# Designing a minibinder against adenosylmethionine decarboxylase

The target is a bacterial adenosylmethionine decarboxylase.

Target sequence: MREKCRVETRRRQVVVRHLAAKLMGCPPTLLNDPDAVSSVLDRVTEVVQMTFLERVSHRFSPQGVSVVYLLAESHIAVHTWPECGMVDIEIVTCNPESDVMAGLQEAMRLFSASECDHRVWVFTHDY

Starting binder: GKKIFKSKKEMLKFAKELIEKMKERIKENPKNGEEIIELIDKIIKVFNKRENYFVFKSVLESILSKLVGGDFDDIYEDFRKIFFYLFFR

Every structure and every verdict on binding here comes from computation, not measurement.

## 1. V55N and F88S

Binder V55, in helix 3, rests against target S74 and H75, while binder F88, in helix 4, grazes target D126. With both replaced, the design is far less likely to bind, by the model, and the parent stays. No reliable complex emerges. V55 has the closer contact, making asparagine a plausible culprit, but the replacements cannot be separated.

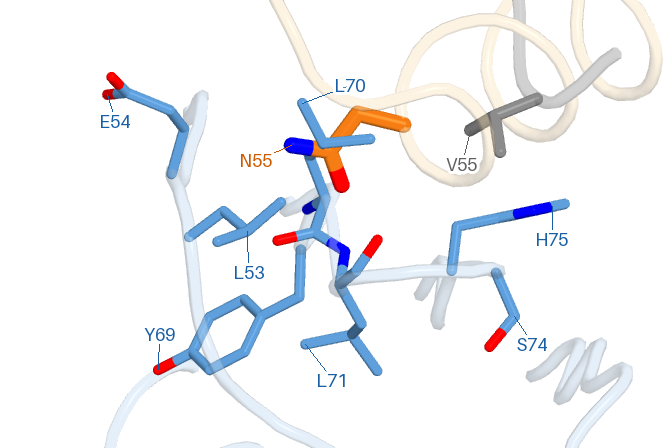
V55N overlaid on the parent's pose near target L70, S74 and H75, with the old side chain gray, the new one orange and target residues blue. Each close-up shows one of several predicted models, with close polar atoms joined by dashes; the text goes by what most predictions agree on, which may be fewer bonds.

## 2. L67G and F87R

In helix 3, binder L67 sits against target F60, H79 and W81; in helix 4, binder F87 meets target Y127. Predicted affinity falls steeply, so neither replacement is kept. The model cannot place the binder with confidence. Glycine probably leaves the aromatic patch uncovered and may loosen the helix, though binder R87 could also contribute.

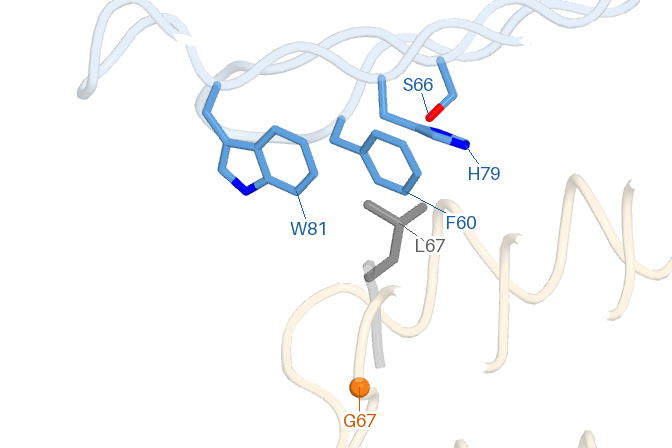
L67G overlaid on the parent's pose beside target F60, H79 and W81.

## 3. F54T and V59W

Both replacements lie in helix 3, where binder F54 touches target V16 and V92, and binder V59 touches target V68 and H75. The calculation strongly disfavors the pair, and it is dropped. No dependable pose is found, perhaps because tryptophan is too bulky for the space valine fills against the target's sheet.

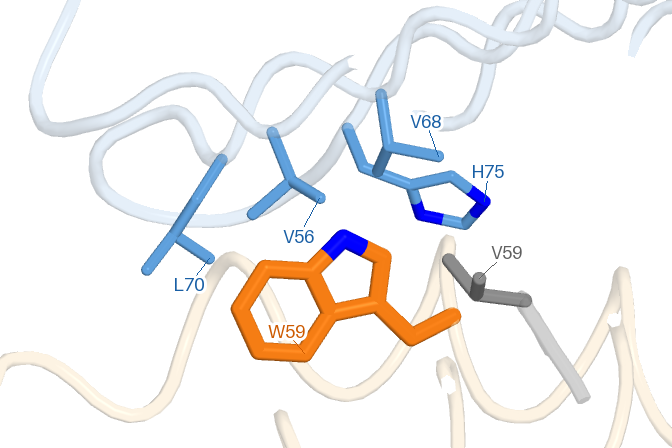
V59W overlaid on the parent's pose near target V68, L70 and H75.

## 4. E35T and F47Y

In helix 2, binder E35 lies along target H58 and F60 and hydrogen-bonds to the backbone of target S61. Binder F47 only brushes target L70. The design is predicted to bind much more weakly, leaving the parent in place. Its pose is unresolved. Threonine may be too short to reach that backbone, or the tyrosine hydroxyl may be poorly accommodated.

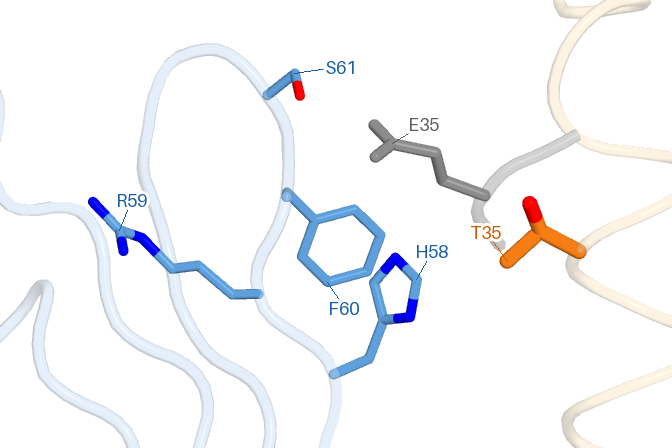
E35T overlaid on the parent's pose beside target H58, F60 and S61.

## 5. R50Y and N52R

Binder R50, in helix 2, touches target L53 and forms a salt bridge with target E54. Binder N52, in the following loop, has no stable contact. Predicted affinity rises, and this design becomes the parent.

Binder Y50 lies against target L53, E54 and L70, hydrogen-bonding to E54 and the L53 backbone. Binder R52 reaches target L70 and bonds to the backbone of target A72. Tyrosine seems suited to this mixed surface, offering a ring to the leucines and a hydroxyl to the polar groups, although either replacement could drive the gain.

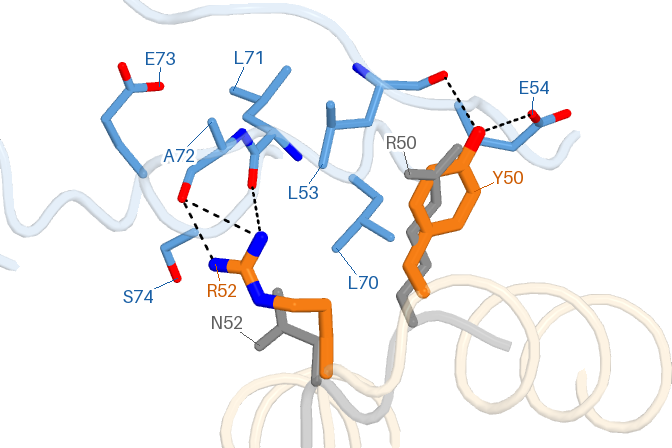
R50Y and N52R beside target L53, E54, L70 and A72.

## 6. F54K and K66R

In the new parent, binder F54 touches target H125. Binder K66, also in helix 3, lies against target H79 and forms salt bridges with target D88 and E90. The replacements are predicted to weaken binding and are not kept.

Binder R66 preserves the lysine's contacts, but K54 finds no steady partner. Binder V55 also loses target H75, and binder S62 its hydrogen bond to target H79. Removing the aromatic ring may unsettle the helix.

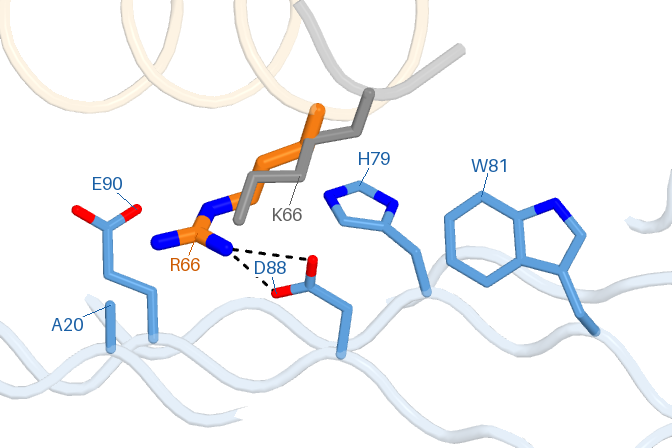
K66R among target H79, W81, D88 and E90.

## 7. L39T and K66R

Binder L39, in helix 2, touches target H58, and binder K66 pairs with target D88 and E90. By the model, this design is far less likely to bind, so the parent stands.

Binder T39 still meets target H58, but binder R66 now rests on target W81 without salt bridges. Their loss may explain the drop. Since arginine keeps them in design 6, its placement seems to depend on the rest of the binder.

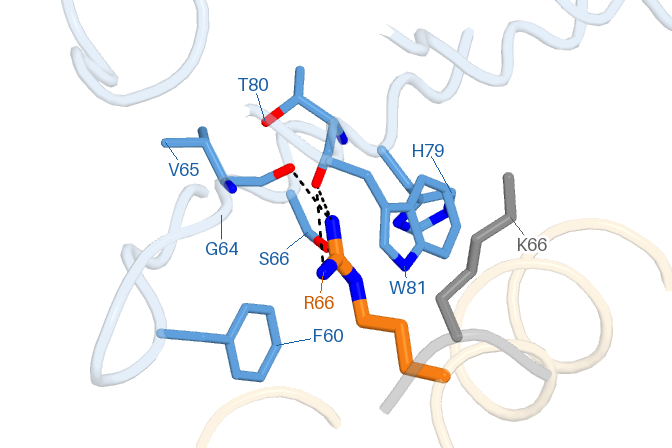
K66R near target F60, H79 and W81, with the parent overlaid on the new pose.

## 8. K42L and F54Y

Binder K42, in helix 2, lies over target V56 and hydrogen-bonds to the backbone of target S57; binder F54 touches target H125. The pair is heavily disfavored by the calculation and is discarded. No trustworthy pose results. Leucine's side chain cannot donate that hydrogen bond, a possible cause, though F54Y may matter too.

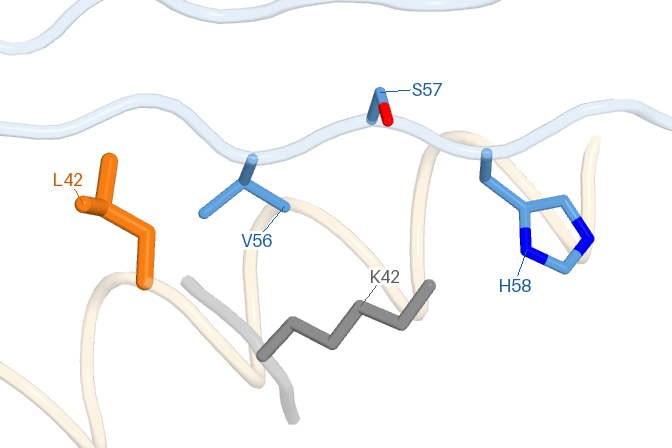
K42L overlaid on the parent's pose beside target V56, S57 and H58.

## 9. V55T and F87L

Binder V55 contacts target L70, S74 and H75, while binder F87 has no lasting contact in this parent. The design is predicted to bind more tightly, and both replacements carry forward.

Binder T55 hydrogen-bonds to target S74 and H75, and binder L87 touches target Y127. Threonine keeps valine's branched shape while adding a hydroxyl, which may explain why it fares differently from asparagine in design 1. Neither replacement is tested alone.

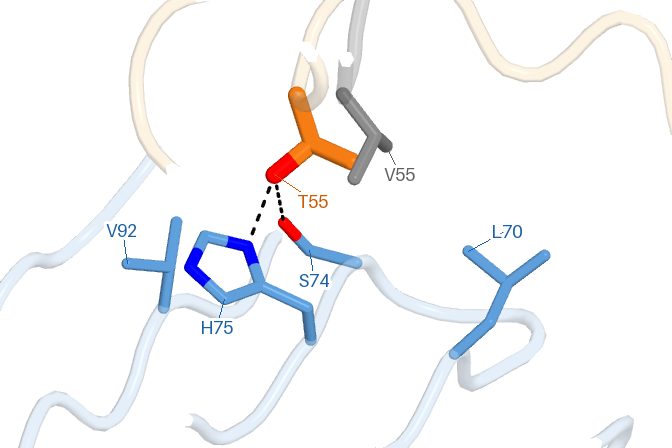
V55T beside target L70, S74 and H75.

## 10. E35W and F83N

Binder E35 touches target H58 and F60 and bonds to the target's S61 backbone. Binder F83, in helix 4, skims target H125. Predicted affinity falls sharply, and the parent is retained.

Binder W35 keeps the ring contacts without the hydrogen bond, and binder N83 grazes target D126. The pose changes, with binder I36, E38 and L39 leaving target F60 and H58. Glutamate may therefore help hold helix 2 in register.

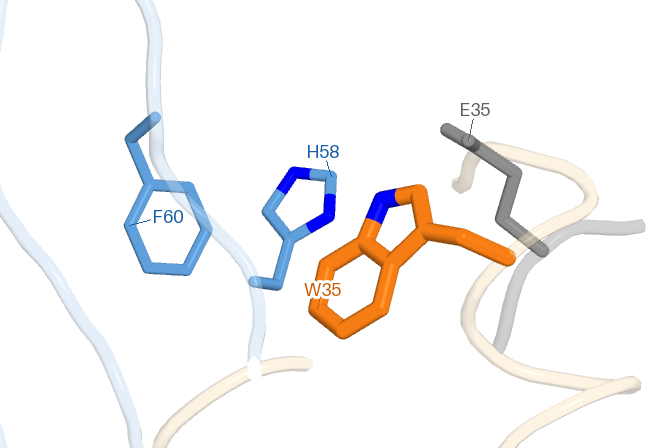
E35W beside target H58 and F60, with the parent overlaid on the new pose.

## 11. K42R and L67R

Binder K42 contacts target V56 and the S57 backbone, and binder L67 leans on target F60 and W81. The calculation favors this design, which becomes the parent.

Binder R42 keeps the lysine's contacts and adds a hydrogen bond to target H58. Binder R67 still covers target F60 while bonding to target S66 and the backbones of V65 and T80. Arginine's length probably lets it cross nonpolar surface and reach the polar groups beyond.

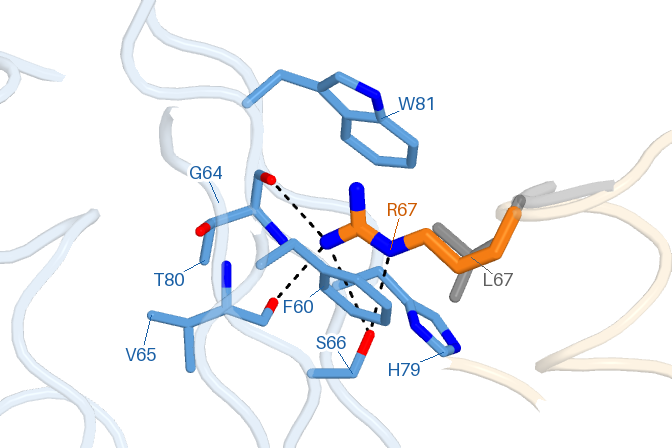
L67R among target F60, V65, S66 and T80.

## 12. N32Y and R67M

Binder N32, in a loop, touches target F60 and bonds to the target's S61 backbone. Binder R67 bonds to target V65, S66 and T80. These replacements are predicted to weaken binding greatly and are dropped.

Both new side chains touch target F60, and binder M67 also meets target W81, but the hydrogen bonds at both positions vanish. Nonpolar contact apparently does not compensate.

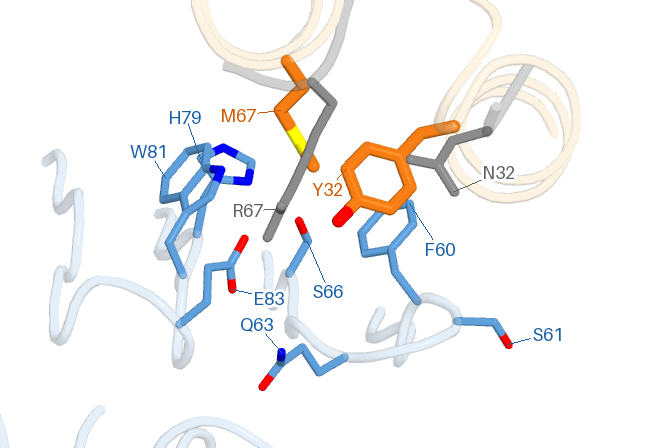
N32Y and R67M near target F60, S61, S66 and W81.

## 13. T55V and R67I

Binder T55 hydrogen-bonds to target S74 and H75, as binder R67 does to target V65, S66 and T80. Much weaker binding is predicted, so the parent remains.

Binder V55 touches target L70 and S74, and binder I67 touches target F60, H79 and W81. Neither side chain can hydrogen-bond, again suggesting that filling the space is not enough.

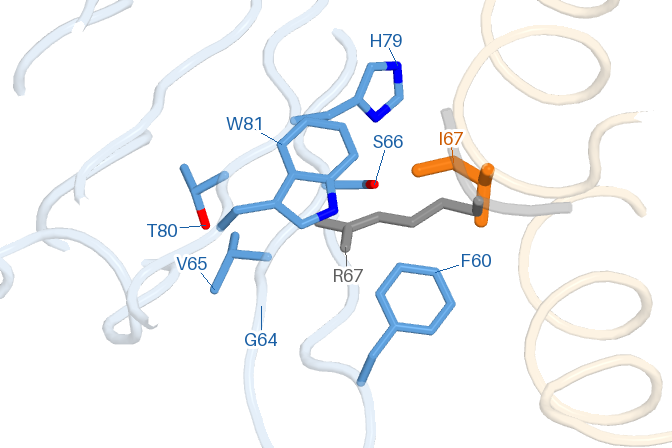
R67I beside target F60, S66, H79 and W81.

## 14. K66N and K81D

Binder K66 now lies against target H79 and W81 and forms a salt bridge with target D88. Binder K81, in helix 4, has no steady partner on the target. The design is strongly disfavored by the calculation and set aside.

Neither new residue holds a contact. The binder shifts, losing hydrogen bonds to target S61, S74 and E90. Reduced positive charge may contribute, but the contacts reveal no direct role for position 81.

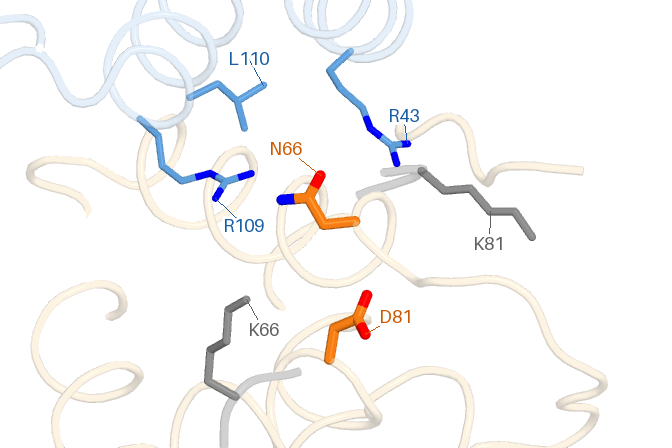
K66N and K81D with target R43, R109 and L110, the parent overlaid on the new pose.

## 15. K57A and K66N

Binder K57, in helix 3, makes no stable contact, while binder K66 engages target H79, W81 and D88. Predicted affinity is about unchanged, and the parent is kept.

Binder N66 touches the same target residues and hydrogen-bonds to W81 and D88. The salt bridge thus appears replaceable, which points to K81D, alone or combined with K66N, as the problem in design 14.

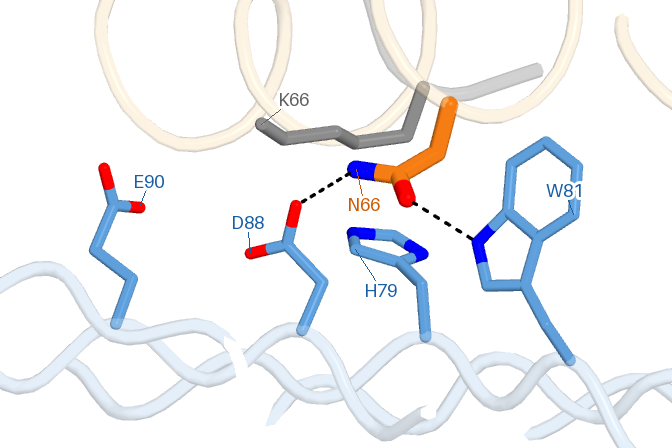
K66N among target H79, W81, D88 and E90.

## 16. I36V and F88S

Binder I36, in helix 2, touches target F60, and binder F88 now rests against target H125 and Y127. The model makes this design far less likely to bind, and it is not adopted.

Neither smaller side chain maintains a contact, and the binder moves. Both sites may need bulk to reach the target's rings. F88S also appears in design 1, but never alone.

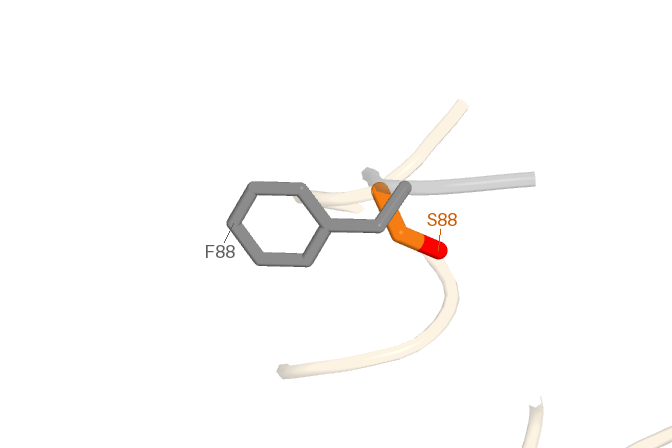
F88S with the parent overlaid on the new pose and no target residue near enough to draw.

## What the predictions favor

Design 11 is the best overall and is predicted to bind far more tightly than the start, in a confidently modelled complex. It carries K42R, R50Y, N52R, V55T, L67R and F87L.

Final binder: GKKIFKSKKEMLKFAKELIEKMKERIKENPKNGEEIIELIDRIIKVFNKYERYFTFKSVLESILSKRVGGDFDDIYEDFRKIFFYLLFR

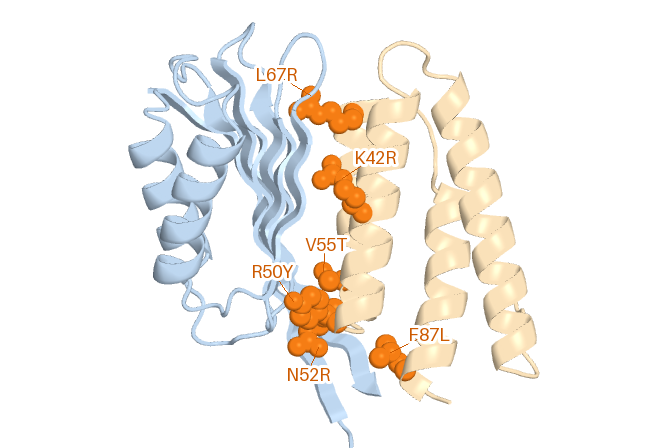
The final complex, with the target pale blue, the binder pale orange and side chains that differ from the start as orange spheres.

Binder helices 2 and 3 carry most of the interface, against the target's strands. The predictions favor side chains that combine close packing with hydrogen bonds, often to target backbone: on the binder, glutamate at 35, arginine at 42 and 67, tyrosine at 50 and threonine at 55, supported by loop residues N32 and R52. Binder position 66 accepts lysine or, in one setting, asparagine facing target D88.

Nonpolar support comes from binder I36 against target F60, a compact V59 against target V68, and aromatic rings at binder positions 54 and 88. The calculation disfavors designs that shrink those supports, put tryptophan at 35 or 59, put aspartate at 81, or trade the hydrogen-bonding side chains for purely nonpolar ones. Because all replacements come in pairs, each single-position preference remains an inference.